Designing a nanobody against a collagen-like protein from Microbacterium

The target is a collagen-like protein from Microbacterium, or possibly one domain of it: MEELRDQNGHVVGWIEDDRLRSLDGNVVGWLVLDDLVYSLRGQHVGWYEDGQFWDLNGRVVVFTQGATGGPAKPGLSGVPGTPGLSGVPGRPGLSGVHGKPGYSGSWSSQDWESYLSARS

The starting binder is a nanobody, numbered sequentially along its chain: QVQLQESGGGLVQAGGSLRLSCAASGSTSSIDKWGWYRQAPGKEREFVAAISWRGSTFYADSVKGRFTISRDNAKNTVYLQMNSLKPEDTAVYYCAVKLRGSRSSLYWGQGTQVTVSS

This is the structural model for those sequences.
Amino acid sequence: MEELRDQNGHVVGWIEDDRLRSLDGNVVGWLVLDDLVYSLRGQHVGWYEDGQFWDLNGRVVVFTQGATGGPAKPGLSGVPGTPGLSGVPGRPGLSGVHGKPGYSGSWSSQDWESYLSARS
Amino acid sequence: QVQLQESGGGLVQAGGSLRLSCAASGSTSSIDKWGWYRQAPGKEREFVAAISWRGSTFYADSVKGRFTISRDNAKNTVYLQMNSLKPEDTAVYYCAVKLRGSRSSLYWGQGTQVTVSS
Repeated sequence: MEELRDQNGHVVGWIEDDRLRSLDGNVVGWLVLDDLVYSLRGQHVGWYEDGQFWDLNGRVVVFTQGATGGPAKPGLSGVPGTPGLSGVPGRPGLSGVHGKPGYSGSWSSQDWESYLSARS
Repeated sequence: QVQLQESGGGLVQAGGSLRLSCAASGSTSSIDKWGWYRQAPGKEREFVAAISWRGSTFYADSVKGRFTISRDNAKNTVYLQMNSLKPEDTAVYYCAVKLRGSRSSLYWGQGTQVTVSS
């Protein structure tokens, strides 16, 4: 699994293959082909590009250690122990994809949880 | 690098079925995810279906329950079984792959035409 960090450098979630997980190991979203990011209910919420997750306004929510571009990255906190992983829920049908915005050098106002909590 | 060749497109009556194939060649051991997109005239290319190396499948709402993506690892081939076809499914269908650990763009096939007549 790969750790995901917020604008303060703290680990707040994980990438496990095509599954996006909360810090506690629950599946909270999907990373689908063409690096599309979907909420658990199948709503398109953004993109995973350049090692980071972009919201619908082109701002960064979280990043991986390999991120390039976007806002200046903070110092990194320690990596927590790997959580117990919940079972994988059934896959939803996926909504249409939003038009991609221009990417900015700004942090999103959304945190990882709110980013993936898109209402159907 | 990876090269993709689609086949199986054609003309079919509404309610009919087609099976698309996409054979991959080149550096195929690195493929992590396979998918199908489609593009109708005057519209943007849209996601149809995807399958991961682990066998996880995803479908667009418009095709879920009618289309099935599958994969034959021995043949480096992905399939799209399209049942209960509607005129709205008329499009050029593109195969695409994502390589494991890669941050590069998808590799695309040249596309195969599917036409569903009423």

Every structure and every effect on binding described here is a computed prediction, not a measurement.

What happens on changing the binder's arginine 54 to serine, in CDR2? The candidate is predicted to bind better and becomes the incumbent. Arg54 only grazes the target's Asp17, and Ser54 holds no lasting contact, so no new interaction explains the gain. Perhaps a long, flexible side chain costs more here than it returns.

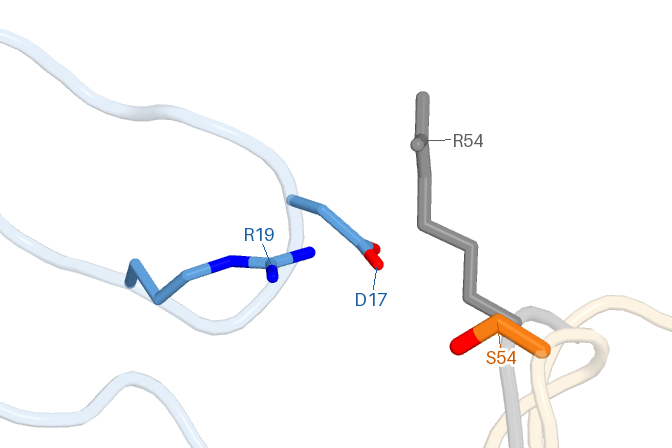
Arginine 54 to serine near the target's Asp17 and Arg19, with the old side chain gray, the new one orange and target residues blue. In every panel, a dashed line is a polar contact in that particular model; a bond that most other predictions lack is treated as absent in the text.

How does the incumbent respond to lysine 33 to arginine in CDR1, together with serine 56 to aspartate in CDR2? The pair is expected to enhance affinity, and both changes are carried forward. Lys33 forms salt bridges with the target's Asp17 and Asp34 and rests against its Leu33. Arg33 keeps that leucine contact, adds a hydrogen bond to the leucine's backbone and pairs with Asp35 instead. Ser56 hydrogen bonds to the target's Arg91, whereas Asp56 bridges to both Arg19 and Arg91, despite lying near the like-charged Asp18. The binder's Thr57 also gains a backbone hydrogen bond to Arg91. Better charge matching is a plausible reason, though neither change can be credited alone.

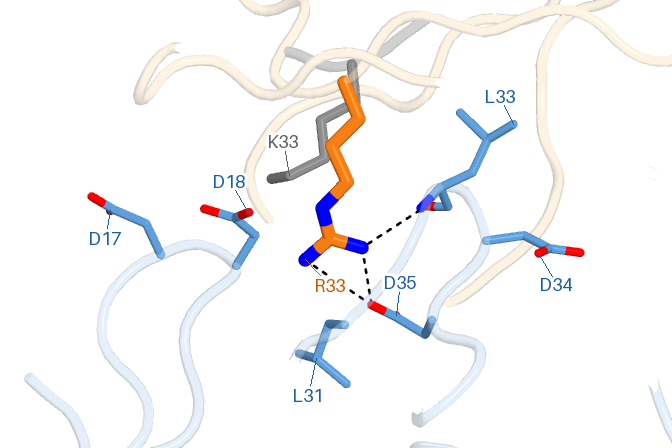
Lysine 33 to arginine among the target's Asp17, Leu33, Asp34 and Asp35.

What about serine 52 to glycine with serine 54 to threonine, both in CDR2? This candidate is a far poorer predicted binder, and no reliable pose emerges. In the incumbent, Ser52 hydrogen bonds to the target's Asp18, and Ser54 now does the same with Asp17. Glycine removes one hydroxyl and loosens the backbone, while threonine adds a methyl beside the other. Either could upset the fit against these aspartates.

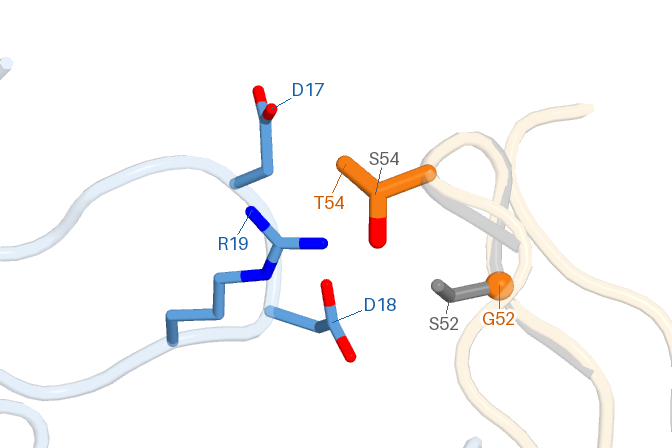
Serine 52 to glycine and serine 54 to threonine, laid onto the incumbent's pose by the target's Asp17, Asp18 and Arg19.

How do aspartate 56 to glycine and, in CDR3, leucine 106 to glutamate fare? They are predicted to impair binding severely, leaving the binder without a dependable placement. Glycine cannot make Asp56's salt bridges to the target's Arg19 and Arg91. Leu106 lies against the target's Leu33 and Asp34, where glutamate would bring a negative charge to a greasy side chain and another acid. Both changes look costly.

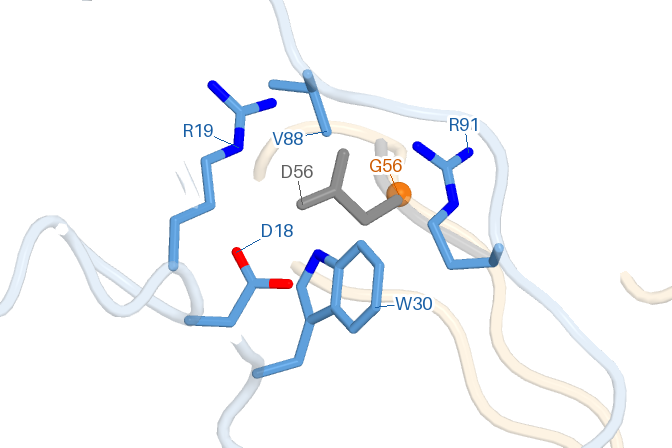
Aspartate 56 to glycine, laid onto the incumbent's pose near the target's Asp18, Arg19 and Arg91.

What follows from arginine 33 to glycine with leucine 106 to valine? Affinity is expected to fall sharply. Both new residues merely brush the target's Leu33, and the salt bridge from position 33 to Asp35 is gone. The pose shifts, and although the binder's Lys98 gains contact with Leu33, its Phe47 loses it, and its hydrogen bonds from Ser52 and Thr57 disappear. The shorter side chains probably leave too little around the target's leucine to hold the binder in place.

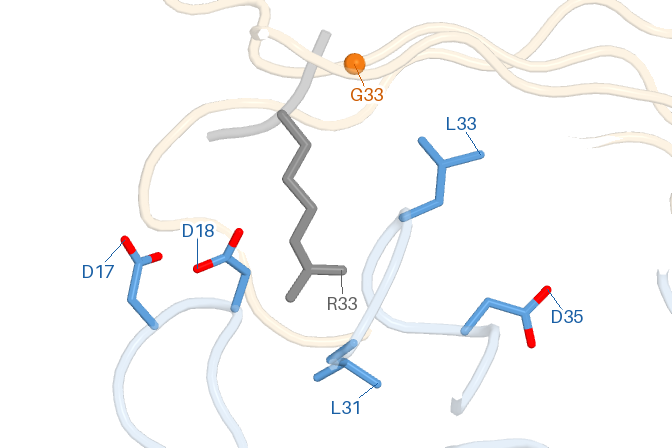
Arginine 33 to glycine beside the target's Leu31, Leu33 and Asp35.

What is the effect of tyrosine 59 to alanine in CDR2 and lysine 98 to glutamate in CDR3? The candidate is predicted to bind much worse, with no trustworthy pose. Lys98 touches the target's Asp34 and forms a salt bridge with Asp35, so reversing its charge would turn attraction into repulsion. Tyr59 bonds backbone to backbone with the target's Leu94. Alanine could do that too, but the ring may help support the binder's strand.

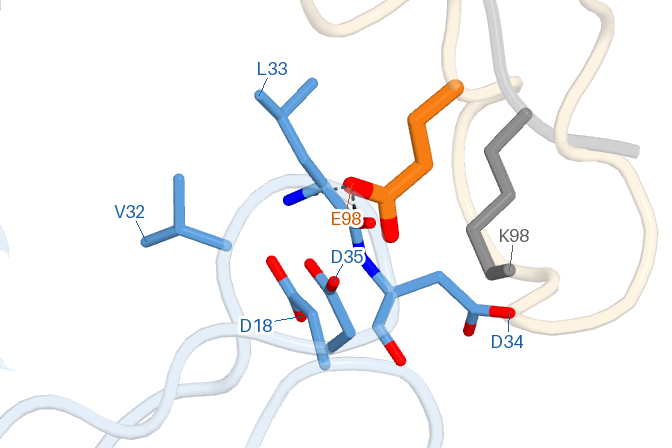
Lysine 98 to glutamate near the target's Leu33, Asp34 and Asp35.

Where do serine 54 to histidine and aspartate 56 to tyrosine lead? They give a much poorer predicted binder. His54 retains a hydrogen bond to the target's Asp17 and presses against Asp17 and Arg19. Tyr56 hydrogen bonds to Arg19 and lies along Val88 and Arg91, but both salt bridges vanish, and the binder's Ser52 no longer sits snugly on Asp18. Added surface apparently does not replace paired charges, though crowding by histidine may contribute.

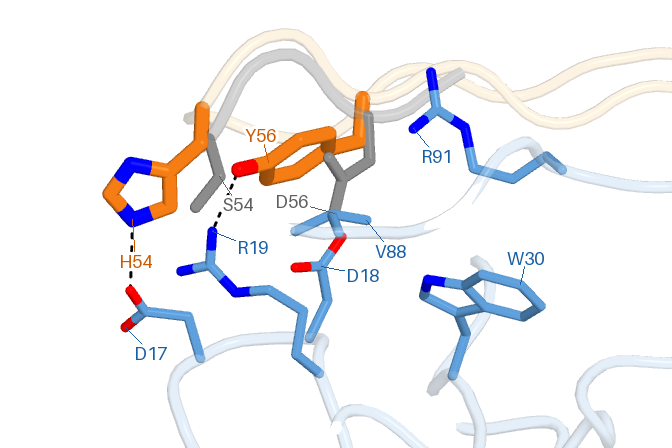
Serine 54 to histidine and aspartate 56 to tyrosine among the target's Asp17, Arg19, Val88 and Arg91.

And threonine 57 to methionine in CDR2, with alanine 96 to proline at the base of CDR3? These changes are predicted to diminish binding. Met57 preserves the backbone hydrogen bond to the target's Arg91, and Pro96, like alanine, hardly reaches Leu33. The binder even gains hydrogen bonds from Ser54 and Ser104, so the contacts do not explain the result. Proline may strain the binder's own strand.

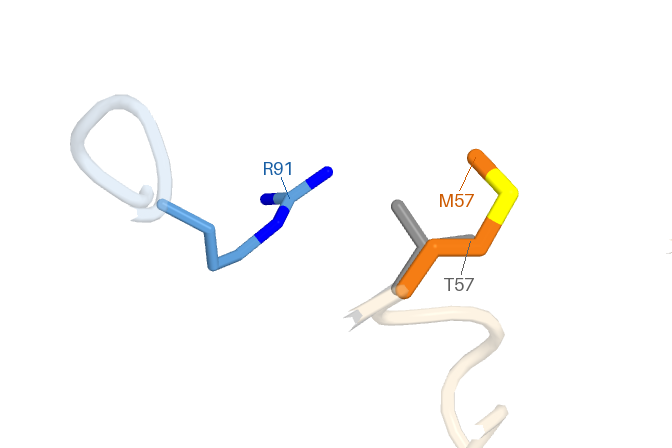
Threonine 57 to methionine beside the target's Arg91.

What does glycine 55 to asparagine do in CDR2? Predicted binding is essentially unchanged, and the incumbent stays. Neither residue engages the target steadily, and asparagine can often adopt the turn shapes that glycine allows.

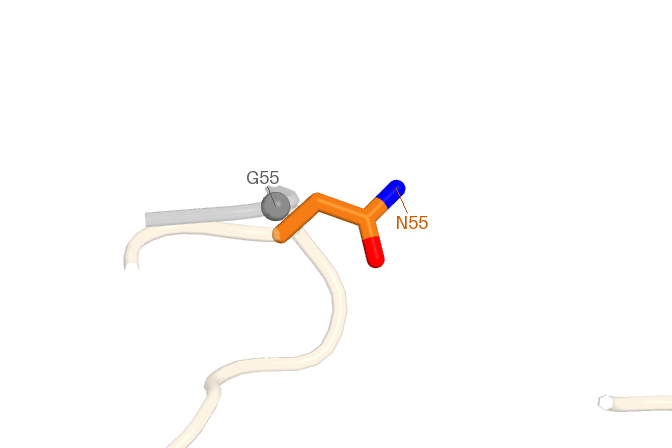
Glycine 55 to asparagine, with no target residue close enough to be drawn.

How does tryptophan 34 to serine in CDR1 combine with aspartate 56 to tyrosine? The pair is expected to reduce affinity greatly, and the binder finds no convincing position. Tyrosine again removes the charge facing the target's Arg19 and Arg91. Trp34 scarcely meets the target's Leu33, but this position usually points into a nanobody's core, so a small polar replacement may also unsettle the loops.

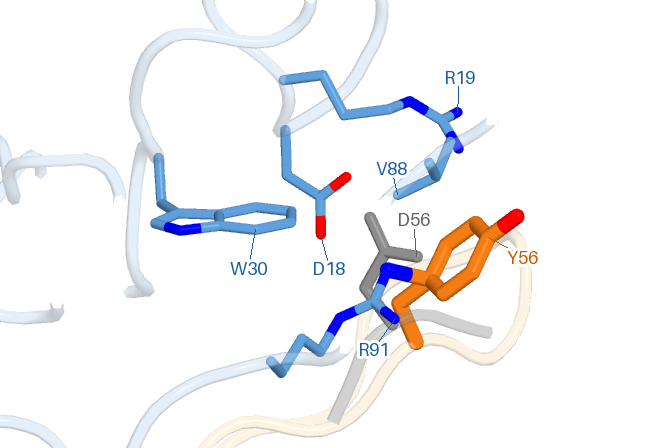
Aspartate 56 to tyrosine near the target's Asp18, Arg19 and Arg91.

What comes of serine 52 to threonine with tryptophan 53 to serine, both in CDR2? The candidate is predicted to bind far worse. Thr52 only skims the target's Asp18, without serine's hydrogen bond, and Ser53 gives up tryptophan's faint contact with Asp17. The binder's Ser54 and Thr57 also lose their hydrogen bonds to Asp17 and Arg91, which suggests a disturbance spreading along the loop.

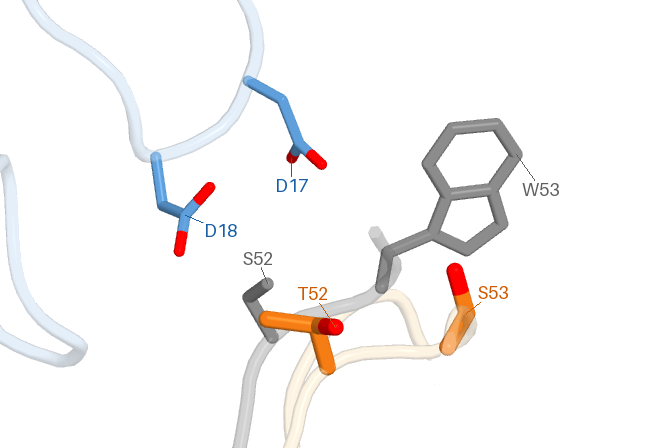
Serine 52 to threonine and tryptophan 53 to serine by the target's Asp17 and Asp18.

What about tryptophan 53 to arginine, with serine 102 to arginine in CDR3? Together they are predicted to boost binding, and this candidate takes over as the incumbent. Arg53 touches the target's Asp17 as lightly as tryptophan does. Arg102 just reaches Asp50 and Thr68, where serine has no steady partner, and the binder's Lys98 settles against Leu33. Neither arginine forms a salt bridge, so the gain may reflect a looser attraction to the acidic surface.

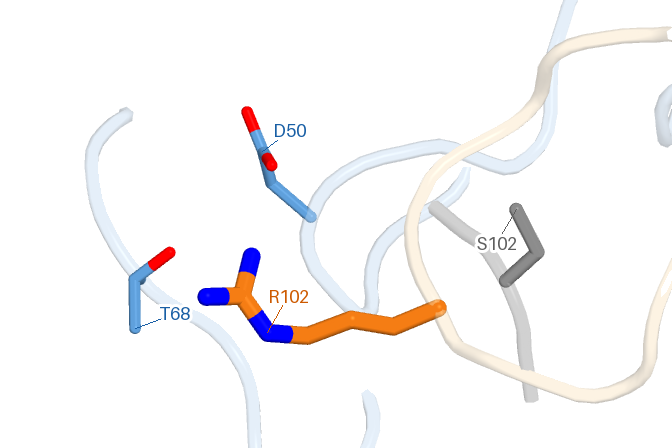
Serine 102 to arginine near the target's Asp50 and Thr68, with the old binder laid onto the new pose.

What does serine 52 to threonine do by itself? It is predicted to impair binding heavily. Thr52 still rests on the target's Asp18 but does not hydrogen bond to it. Because this change stands alone, it shows how sensitive the position is: one extra methyl group seems more than this spot can comfortably hold.

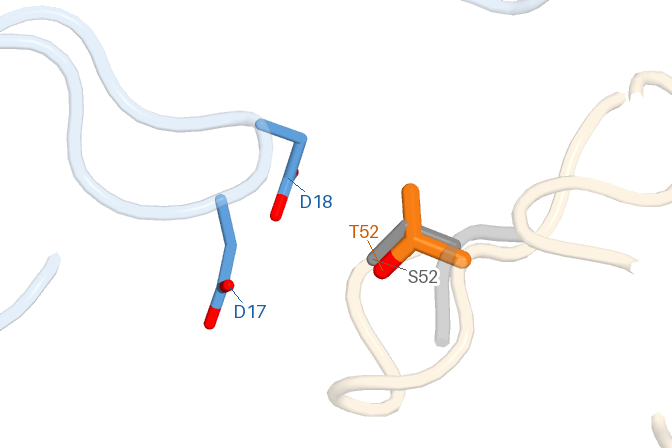
Serine 52 to threonine beside the target's Asp17 and Asp18.

How do arginine 33 to tryptophan and tyrosine 59 to phenylalanine turn out? The result is a far poorer predicted binder, in a different pose. Trp33 lies against the target's Val32, Leu33, Arg91 and Leu94, without arginine's salt bridge to Asp35 or its hydrogen bond to the Leu33 backbone. Phe59 pairs its backbone with the target's Val97 instead of Leu94. Arginine's polar bonds may set the binder's alignment in a way that bulk cannot, although the second change clouds that reading.

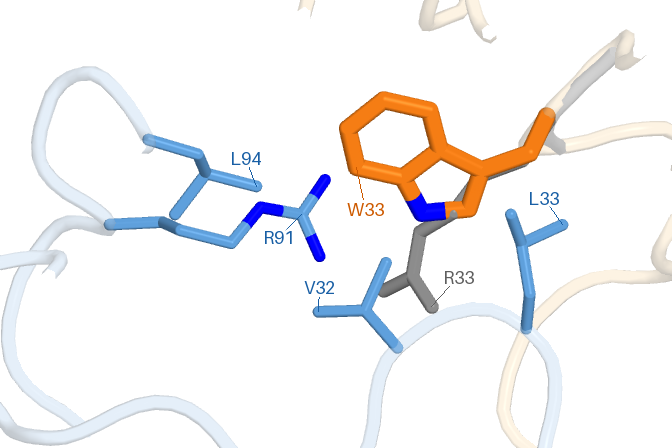
Arginine 33 to tryptophan among the target's Val32, Leu33, Arg91 and Leu94, with the old binder laid onto the new pose.

What happens with arginine 53 to glutamine and arginine 102 to tyrosine? Expected affinity drops steeply. Gln53 stays at the fringe of the target's Asp17, and Tyr102 leans on Gly66 rather than approaching Asp50 and Thr68. The binder's Lys98 gains a salt bridge to Asp34 but leaves Leu33. Such modest shifts hardly account for the drop, which fits the idea that positive charge matters at one or both positions.

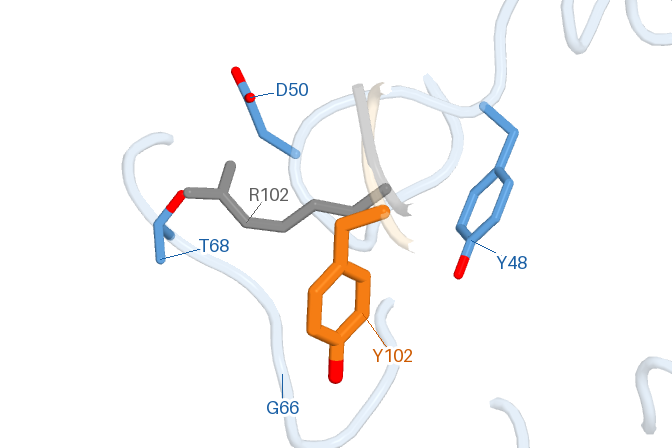
Arginine 102 to tyrosine near the target's Tyr48, Asp50, Gly66 and Thr68.

What if the changes are arginine 33 to serine and serine 52 to arginine? The candidate is predicted to bind much worse, and its placement is uncertain. Serine is too short to copy Arg33's reach across the target's Leu31 and Leu33 to Asp35. Arg52 might seem a natural partner for the target's Asp18, but it probably lacks room where even threonine is poorly tolerated.

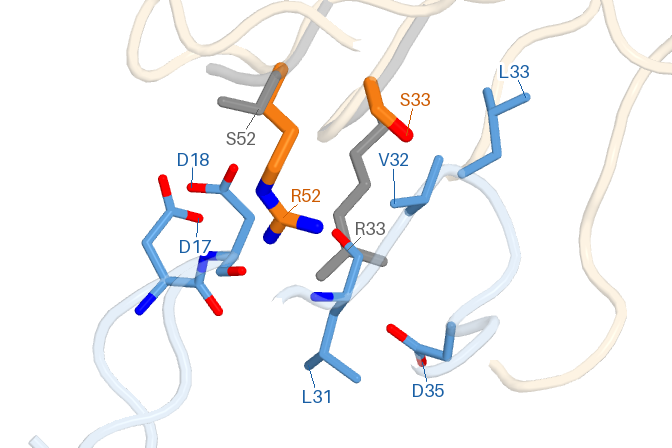
Arginine 33 to serine and serine 52 to arginine, laid onto the incumbent's pose near the target's Asp18, Leu33 and Asp35.

How does tryptophan 34 to tyrosine fare alongside serine 52 to threonine? The two are predicted to diminish binding greatly. Tyr34 remains marginal to the target's Leu33. This time Thr52 keeps the hydrogen bond to Asp18, and the binder's Arg53 gains a salt bridge to Asp17, although its Asp56 loses close contact with Asp18. Threonine alone is enough for a large predicted loss, so its shape may matter more than whether that hydrogen bond survives.

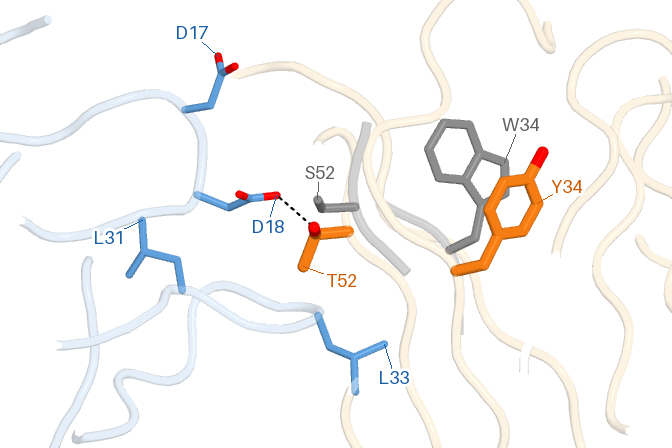
Tryptophan 34 to tyrosine and serine 52 to threonine near the target's Asp17, Asp18, Leu31 and Leu33.

What is the effect of serine 105 to aspartate in CDR3? It is expected to reduce affinity. Neither residue has a lasting partner on the target, but the binder's Lys98 loses its contact with Leu33. The new acid may distract that lysine or be repelled by the target's aspartates.

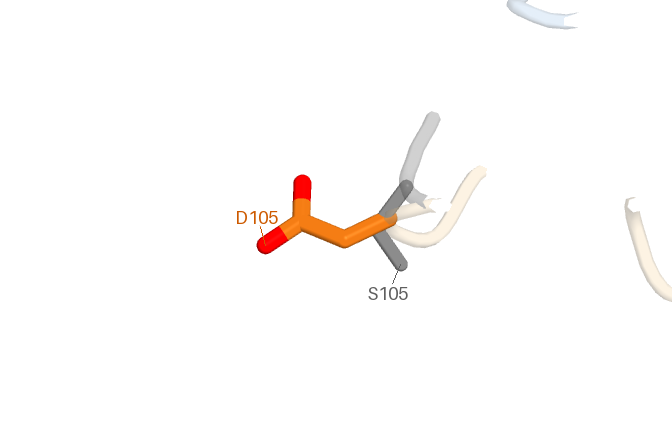
Serine 105 to aspartate, with no target residue near enough to be drawn.

And serine 54 to lysine with tyrosine 59 to methionine? This candidate is a poorer predicted binder. Lys54 trades serine's hydrogen bonds to the target's Asp17 for a salt bridge, but also comes near the positive Arg19. Met59 maintains the backbone bond to Leu94, while the binder's Lys98 slips off Leu33. As with the original arginine, a long basic residue at 54 may be ill suited to this mixed-charge spot, though methionine could share the cost.

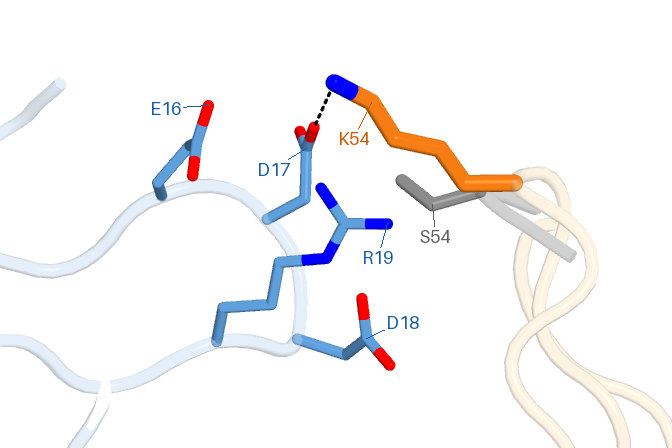
Serine 54 to lysine among the target's Glu16, Asp17, Asp18 and Arg19.

The incumbent is therefore the best design overall, carrying Arg33, Arg53, Ser54, Asp56 and Arg102 as its changes. It is predicted to bind far better than the starting nanobody, with a confidently modelled interface.

Its sequence is: QVQLQESGGGLVQAGGSLRLSCAASGSTSSIDRWGWYRQAPGKEREFVAAISRSGDTFYADSVKGRFTISRDNAKNTVYLQMNSLKPEDTAVYYCAVKLRGRRSSLYWGQGTQVTVSS

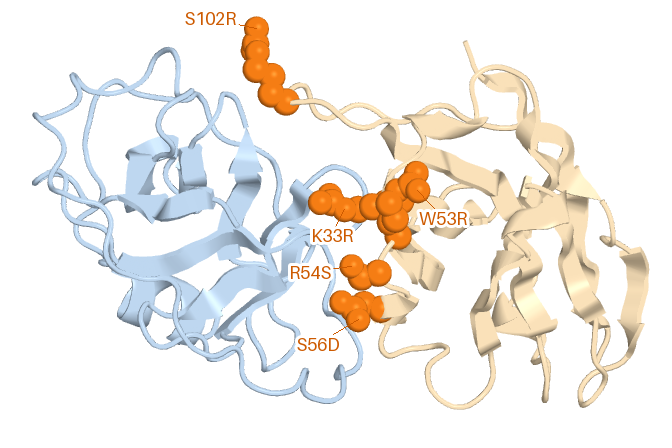
The whole final complex, with the target pale blue, the binder pale orange and the side chains that differ from the start as orange spheres.

What, then, does this target want? The predictions favor a binder that surrounds the target's Leu33, here with Tyr37, Phe47, Ala50, Leu106 and the long stems of Arg33 and Lys98, whose positive tips meet the target's Asp35. The binder's Phe47 and Phe58 cover the target's Val32 and Leu94, while backbone bonds from Thr57, Tyr59 and Asp61 hold the stretch from Arg91 to Leu94. In CDR2, the predictions favor small serines at 52 and 54 facing the target's Asp18 and Asp17, and an acid at 56 for its Arg19 and Arg91. Arginines at 53 and 102 are favored as a pair, despite their light contact, and position 55 tolerates asparagine.

The clearest things to avoid are threonine at 52 and added negative charge in CDR3. Candidates with multiple changes also argue against shrinking the side chains around the target's Leu33, enlarging position 54, removing the charges at 33 and 56, or replacing the binder's Trp34 or Tyr59. Throughout, fit and charge matching appear to count for more than simply adding contacts.